The target is calpastatin from Lachnospiraceae.

Target sequence: MEADAMSGLQRFTDAQKMDFDTALAEIRNGRKESHWMWYIFPQLCGLGFSSMSEYYGIKDLKEAEDFLNDPYLGGNLRTISRALLELKTDDPHQVFGSPDDLKLLSCMTLFEAAEGRGGVFTKVIEKYYKGRRDQKTEKMLGRG

Starting minibinder sequence: QASARAAALARLAQPVYRRFAPIIPDRELLEEFQRELQRLQRRAQRRFERREREGIELSEEEEEEEVQDEYFAMEFRFRYLLRRWRRSQ

Co-folded model of the target and the binder:
């Protein structure tokens, strides 16, 4: 079945081709209004409890690195993260609501670990979370 | 609580099918969509049952999020199948 062939990064590419433009527009307008969190701002496997969280969970640091190195997926994540930096607000709950505000932190923490500090993911953590990383993600990566 | 959540998960496919089936333009695509909804519903039920056996409890908010996430997984499947079909025409 076609869904079974979507393992690996292709699962993200297929989903983002459907929803990335909508997600970017909503973020630029300052508020997430539709349901795209799992594949636009993915987090490490093991943090969620639904089929969406399971299917779109990033397996490990290597997959996060591969995601960033993919021109489409990495480019999109940087673009939408920069859009967050351009917002006037610094309140992630105002932009994402619960619980997606916590998922953003998990995502930014993971991809900062994959890329290194000082980039756009670090800046989002600084702006929206006062530099506090997601402790669960750091523990799972062995960085705590 | 647990039985109410299981009942909600067991019934998810019906309202999703009723919402999206009328706008699917192809009979074979509609049959594929129905099969995918049943598969997703059964997988969600098995995940719930596994948590029950392992003694893992979710908060009420987490349970509500799970049901909502499964609904959106089914909606996403509809959009994915329709897009794939259109590209194959």
């Amino acid at each position: 079945m076609e869904a079974d062939a979507m393992s690996g990064l292709q699962r993200f590419t297929d989903a983002q081709k459907m929803d990335f433009d909508t997600a970017l527009a909503e973020i630029r307008n300052g508020r997430k209004e539709s349901h795209w969190m799992w594949y636009i701002f993915p987090q490490l496997c093991g943090l969620g409890f639904s089929s969406m969280s399971e299917y779109y969970g990033i397996k490990d640091l290597k997959e996060a690195e591969d995601f960033l190195n993919d021109p489409y997926l990495g480019g999109n994540l940087r673009t939408i993260s920069r859009a967050l930096l351009e917002l006037k607000t610094d309140d992630p709950h105002q932009v994402f609501g619960s619980p997606d505000d916590l998922k953003l932190l998990s995502c930014m923490t993971l991809f900062e670990a994959a890329e290194g500090r000082g980039g756009v993911f670090t800046k989002v953590i600084e702006k929206y979370y006062k530099g506090r990383r997601d402790q669960k993600t750091e523990k799972m990566l062995g960085r705590g | 609580q647990a039985s109410a959540r299981a009942a909600a998960l067991a019934r998810l496919a019906q309202p999703v099918y009723r919402r999206f089936a009328p706008i699917i333009p192809d009979r074979e695509l509609l049959e594929e969509f129905q099969r995918e909804l049943q598969r997703l519903q059964r997988r969600a039920q098995r995940r719930f049952e596994r948590r029950e056996r392992e003694g893992i409890e979710l908060s009420e908010e987490e349970e509500e999020e799970e049901v909502q996430d499964e609904y959106f997984a089914m909606e996403f499947r509809f959009r994915y199948l329709l897009r794939r079909w259109r590209r194959s025409q």

Every structure and binding outcome described here is a computational prediction, not a measurement.

## Step 1: Three glutamates

What does Glu62Lys + Glu66Arg + Glu70Leu do to the starting binder?

Result: Predicted binding is much weaker, so the start remains the working design. In the binder's third helix, Glu62 and Glu66 originally lie against target Phe49, while Glu70 hydrogen-bonds to target Ser51. Leucine's side chain cannot form those bonds, and the two charge reversals may add to the cost. The variant has no reliable placement.

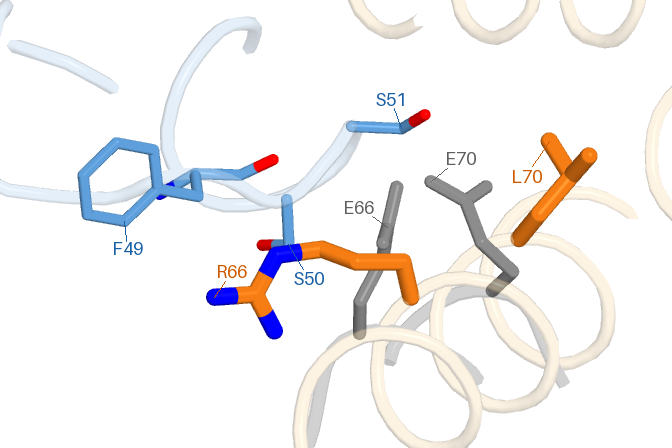
Glu66Arg + Glu70Leu beside target Phe49, Ser50 and Ser51, with old side chains gray, new ones orange and target residues blue. Here and below, any dashes link polar atoms that lie close in one sampled model; the discussion ignores those that don't recur across predictions.

## Step 2: Two valines

How does Asp69Val + Phe72Val fare?

Result: It scores far below the working design, with no trustworthy bound arrangement. Valine cannot reproduce Asp69's hydrogen bonds to target Trp38 and Ser50, and it offers less surface than Phe72 presents to target His35 and Trp38. Either loss from the third helix could matter.

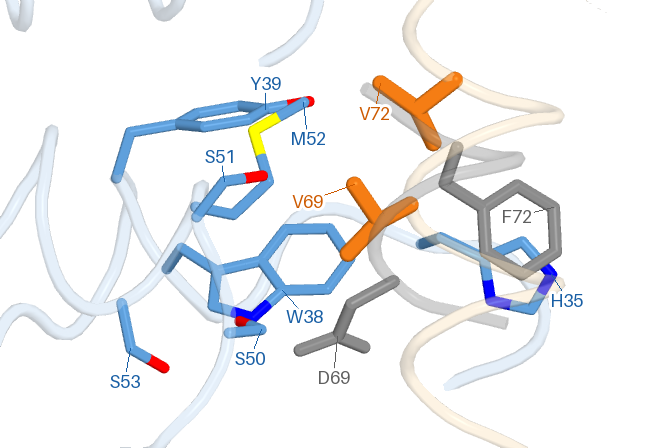
Asp69Val + Phe72Val near target His35, Trp38 and Ser50.

## Step 3: Positions 3, 66 and 80

What follows from Ser3Ala + Glu66Val + Tyr80Met?

Result: The predicted effect is positive, and this becomes the working design. Val66 retains the contact with target Phe49, whose ring plausibly prefers a nonpolar neighbor. Met80 keeps tyrosine's contact with target Met18 but drops target Asp14, while position 3, in the first helix, has no steady contact either way.

Binder Arg47 and Arg51 also gain hydrogen bonds to the target backbone around Phe49, although binder Glu62 loosens from that residue. No substitution can take the credit alone.

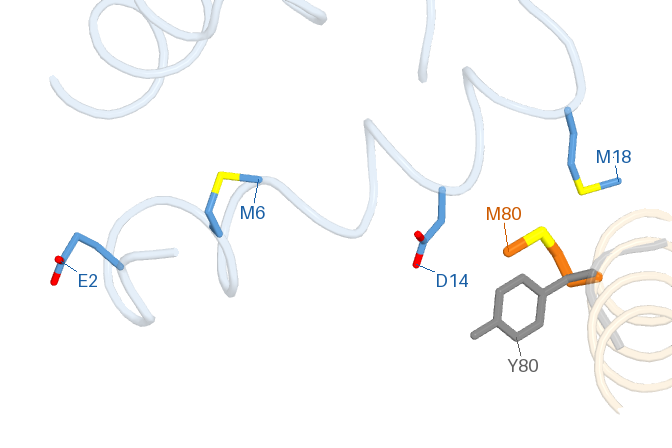
Tyr80Met near target Asp14 and Met18.

## Step 4: Positions 50 and 83

Does Arg50Gln + Arg83Trp change anything?

Result: Predicted binding is about the same, and neither substitution is kept. Gln50 gives up a glancing contact with target Glu54. Trp83, in the third helix, still meets target Met18 and also reaches target Lys17, with no evident net benefit for the pair.

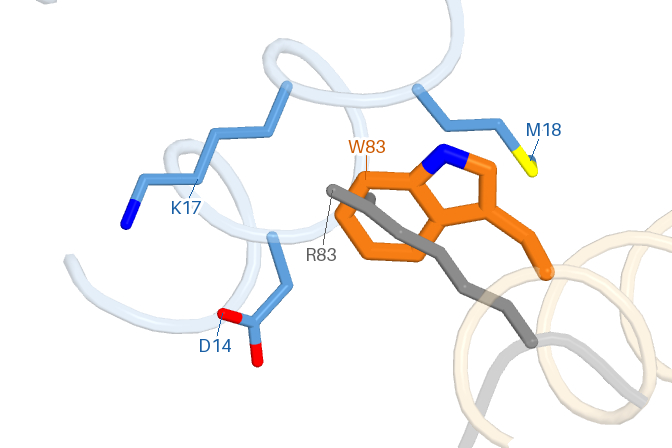
Arg83Trp beside target Lys17 and Met18.

## Step 5: Two helices and a loop

What would you expect of Arg47Val + Ile56Met + Glu70Lys?

Result: The combination is predicted to weaken binding greatly, leaving the binder's position uncertain. Valine cannot supply the bonds that Arg47 makes from the second helix: a salt bridge to target Glu54 and hydrogen bonds to the backbone of target Phe49 and Ser50. Lys70 removes the acceptor facing target Ser51. Loop residue Ile56 only grazes target Phe49, so it probably matters less.

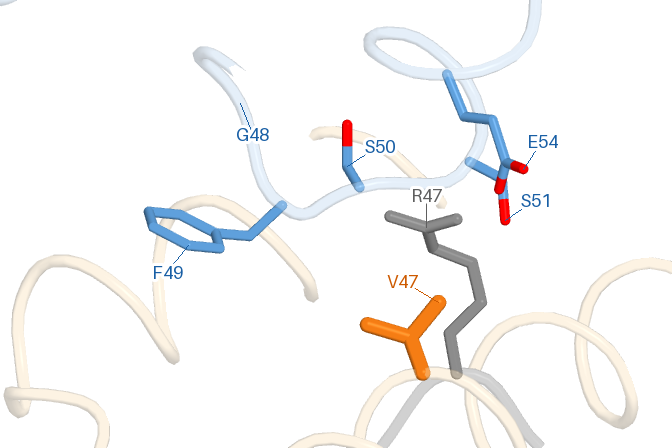
Arg47Val, laid onto the earlier design's pose, near target Phe49, Ser50 and Glu54.

## Step 6: Positions 47 and 79

Where does Arg47Met + Arg79His land?

Result: It scores below the working design. Met47 still lies along target Ser50, Ser51 and Glu54, but without arginine's hydrogen bonds or salt bridge. His79, in the third helix, loses the salt bridge to target Asp19 and hardly reaches target Met18. Added packing elsewhere apparently does not compensate.

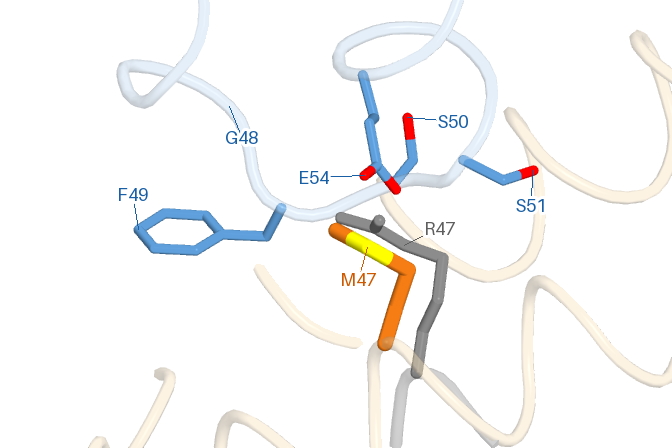
Arg47Met beside target Phe49, Ser50, Ser51 and Glu54.

## Step 7: Adjacent acids

What happens with Asp69Ile + Glu70Tyr?

Result: The predicted effect is strongly negative, and no dependable complex emerges. The original carboxylates hydrogen-bond to target Trp38, Ser50 and Ser51. Isoleucine's side chain cannot do this, and tyrosine's hydroxyl sits on a bulky ring, so the pair probably fits this polar patch poorly.

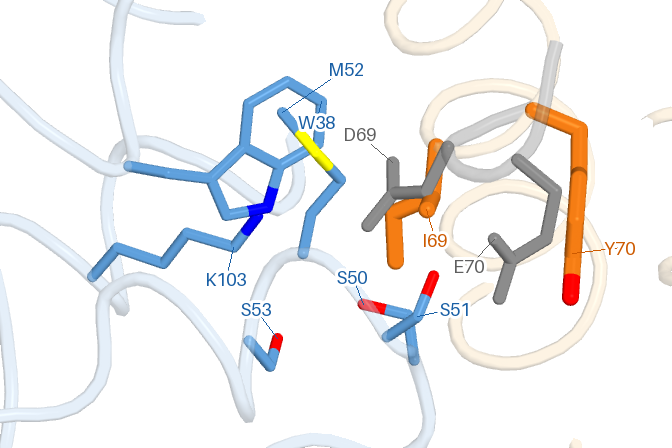
Asp69Ile + Glu70Tyr near target Trp38, Ser50 and Ser51.

## Step 8: Positions 51 and 62

How does Arg51Tyr + Glu62Lys compare?

Result: It scores about level with the working design and is not adopted. Tyr51, in the second helix, preserves arginine's packing and backbone hydrogen bond with target Phe49, and Lys62 settles against the same residue. Binder Arg47 loses its backbone bonds. Since Glu62Lys is tolerated here, it seems an unlikely sole cause of the drop in step 1.

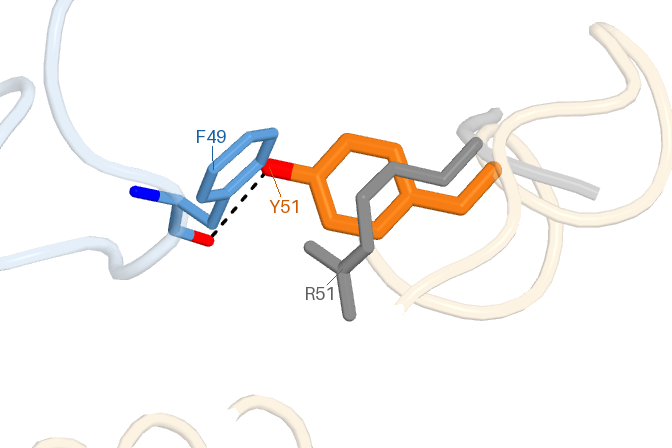
Arg51Tyr beside target Phe49.

## Step 9: Smaller side chains

What comes of Val66Ala + Arg79His + Arg83Lys?

Result: Predicted binding is far weaker. Ala66 still touches target Phe49, but His79 loses target Met18 and Asp19, and Lys83 only brushes that methionine. Binder Arg47 and Arg51 also lose their bonds to the target backbone. Arg79His recurs from step 6, making it a suspect, though it is not isolated.

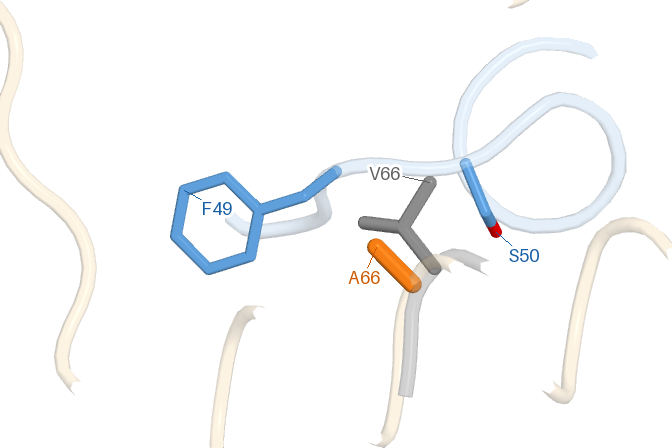
Val66Ala near target Phe49 and Ser50.

## Step 10: Positions 65 and 70

Which way does Glu65Asp + Glu70Phe move the prediction?

Result: The pair is predicted to weaken binding sharply, and the binder cannot be placed with confidence. Asp65 keeps the charge that pairs with target Lys103 but has less reach. Phe70 has no side-chain acceptor for target Ser51, the likelier problem given the earlier substitutions there.

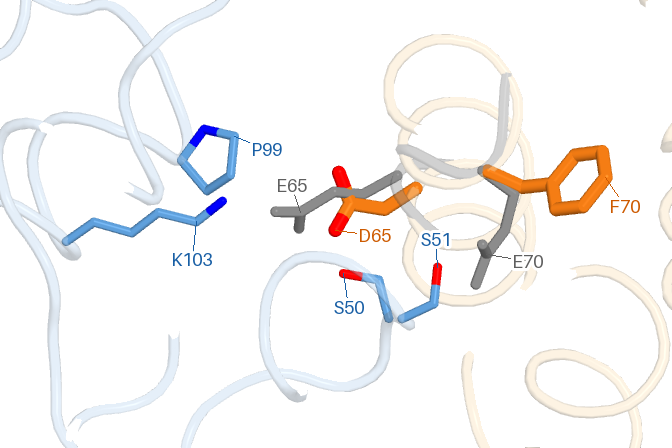
Glu65Asp + Glu70Phe near target Ser51, Pro99 and Lys103.

## Step 11: Positions 47 and 76

What does Arg47His + Phe76Leu do?

Result: It is predicted to strengthen binding, and both substitutions enter the working design. His47 gives up the salt bridge to target Glu54 and the backbone bond to target Ser50, yet packs against both and still hydrogen-bonds to the backbone of target Phe49. Leu76, in the third helix, keeps target Met18 and Tyr39 while trading target Ala15 for Tyr56.

Binder Arg43 now rests on target Ser51 and Tyr55, and binder Glu62 returns to target Phe49. The more compact side chains may allow a closer fit, but their contributions cannot be separated.

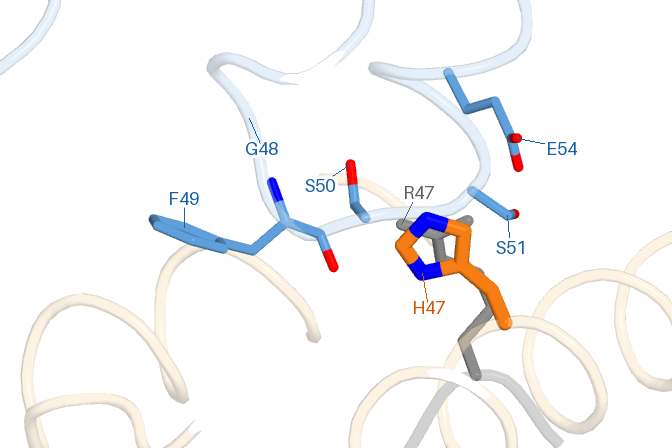
Arg47His beside target Phe49, Ser50, Ser51 and Glu54.

## Step 12: Positions 47, 62 and 72

How does the binder respond to His47Arg + Glu62Gln + Phe72Ile?

Result: The predicted effect is negative. Arg47 recovers the salt bridge to target Glu54, and Ile72 touches target Trp38 as well as His35. However, positions 47 and 62 both let go of target Phe49, and binder Arg43 leaves target Ser51 and Tyr55. These losses seem to outweigh the gains.

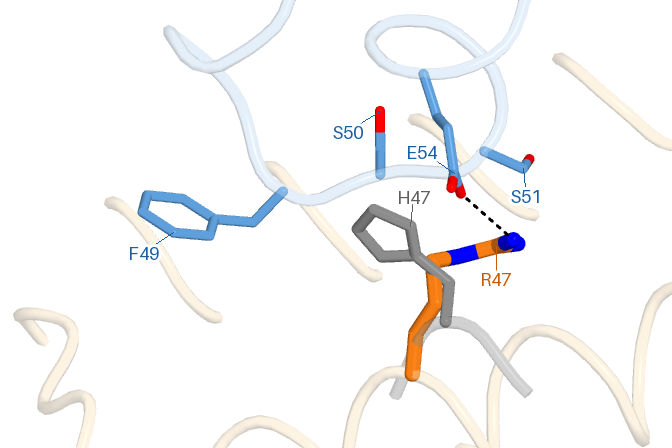
His47Arg near target Phe49, Ser50 and Glu54.

## Step 13: Positions 43, 58 and 72

What about Arg43Tyr + Leu58Trp + Phe72Thr?

Result: It scores far below the working design. Tyr43, in the second helix, maintains the packing but loses a salt bridge to target Asp4 and a hydrogen bond to target Ser51. Trp58, in the loop, stays on target Phe49, and Thr72 keeps target His35 while adding Met52. Binder Arg50's salt bridge to target Glu54 also goes, so lost polar contacts are a plausible cause.

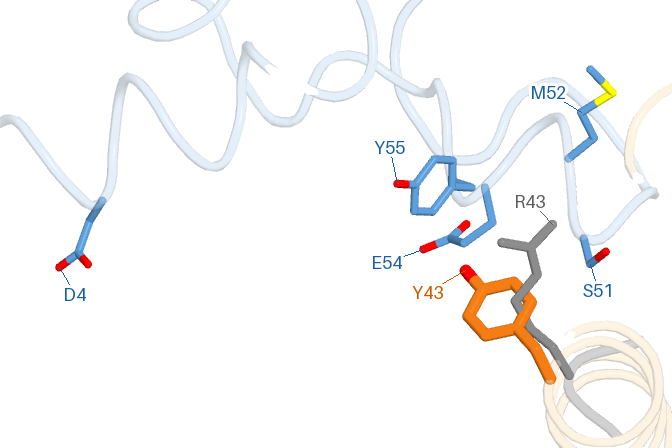
Arg43Tyr near target Asp4, Ser51 and Tyr55.

## Step 14: Positions 47, 68 and 78

Where would you place His47Arg + Gln68Arg + Phe78Tyr?

Result: Predicted binding is weaker. Positions 68 and 78 make no steady target contact before or after. Arg47 regains its earlier polar bonds, yet binder Arg43 again loses its packing on target Ser51 and Tyr55, and binder Glu62 leaves target Phe49. Together with step 12, this suggests that histidine suits the surrounding interface better.

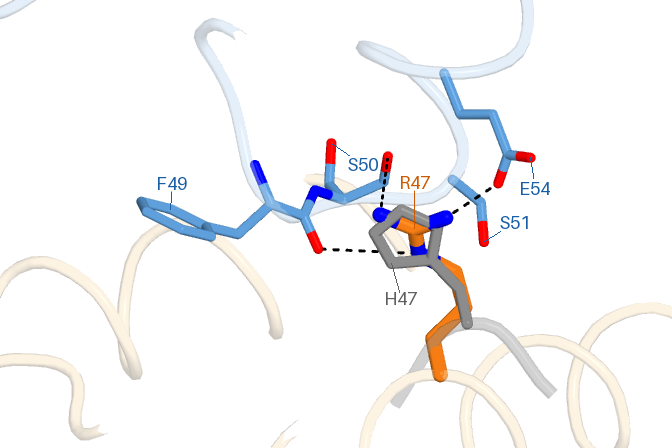
His47Arg beside target Phe49, Ser50, Ser51 and Glu54.

## Step 15: Positions 69 and 76

What is the effect of Asp69Glu + Leu76His?

Result: The predicted effect is strongly negative. Glu69 keeps hydrogen bonds to target Trp38 and Ser50 and gains a salt bridge to target Lys103, but loses target His35 and Met52. His76 hydrogen-bonds to target Tyr56 while leaving target Met18. The longer acid may fit less well, or a polar ring may be costly among largely hydrophobic neighbors.

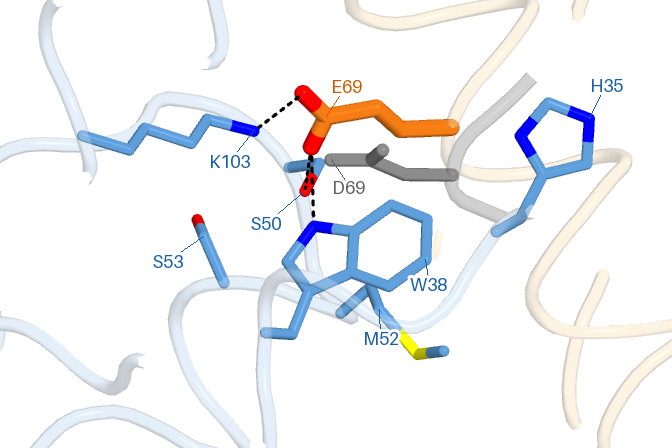
Asp69Glu near target His35, Trp38, Ser50 and Lys103.

## Step 16: Positions 51 and 76

How does Arg51His + Leu76Tyr turn out?

Result: Predicted binding is much weaker, so the working design stands. His51 touches target Phe49 but loses the hydrogen bond to its backbone. Tyr76 exchanges target Tyr56 for Ala15, much like the original phenylalanine, and binder Arg43 slips off target Tyr55. A large ring may alter the fit, though these contacts do not fully explain so large a drop.

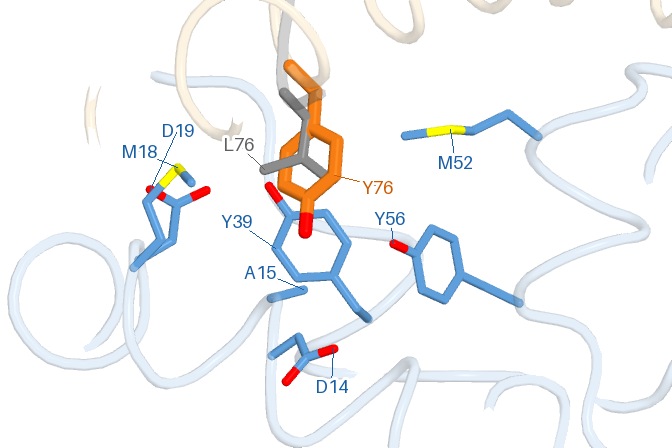
Leu76Tyr among target Ala15, Met18, Tyr39 and Tyr56.

## What this target wants

The best design comes from step 11 and carries Ser3Ala + Arg47His + Glu66Val + Phe76Leu + Tyr80Met. It scores far above the start, with a confidently predicted interface.

Final sequence: QAAARAAALARLAQPVYRRFAPIIPDRELLEEFQRELQRLQRRAQRHFERREREGIELSEEEEEEVVQDEYFAMELRFRMLLRRWRRSQ

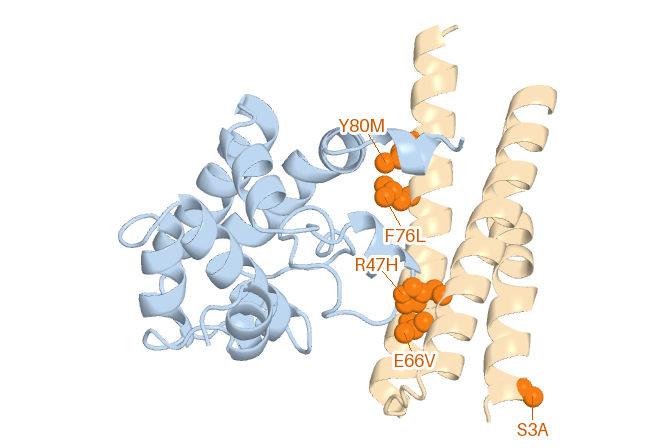
The final complex, with the target pale blue, the binder pale orange and side chains that differ from the start as orange spheres.

The predictions favor two acids in the binder's third helix: Asp69, hydrogen-bonding to target His35, Trp38 and Ser50, and Glu70, hydrogen-bonding to target Ser51. Around them, they favor moderately sized nonpolar side chains: Val66 against target Phe49, Leu76 among target Met18, Tyr39 and Tyr56, and Met80 on target Met18.

In the second helix, the preferred arrangement has His47 and Arg51 bonding to the backbone of target Phe49, with tyrosine apparently tolerated at 51. Binder Arg43 and Arg79 supply long, positive side chains for target Asp4 and Asp19, respectively.

The predictions argue against replacing either central acid, giving up those two salt bridges, or putting histidine or tyrosine at binder position 76. Because every step changes several residues, each of these preferences remains an inference.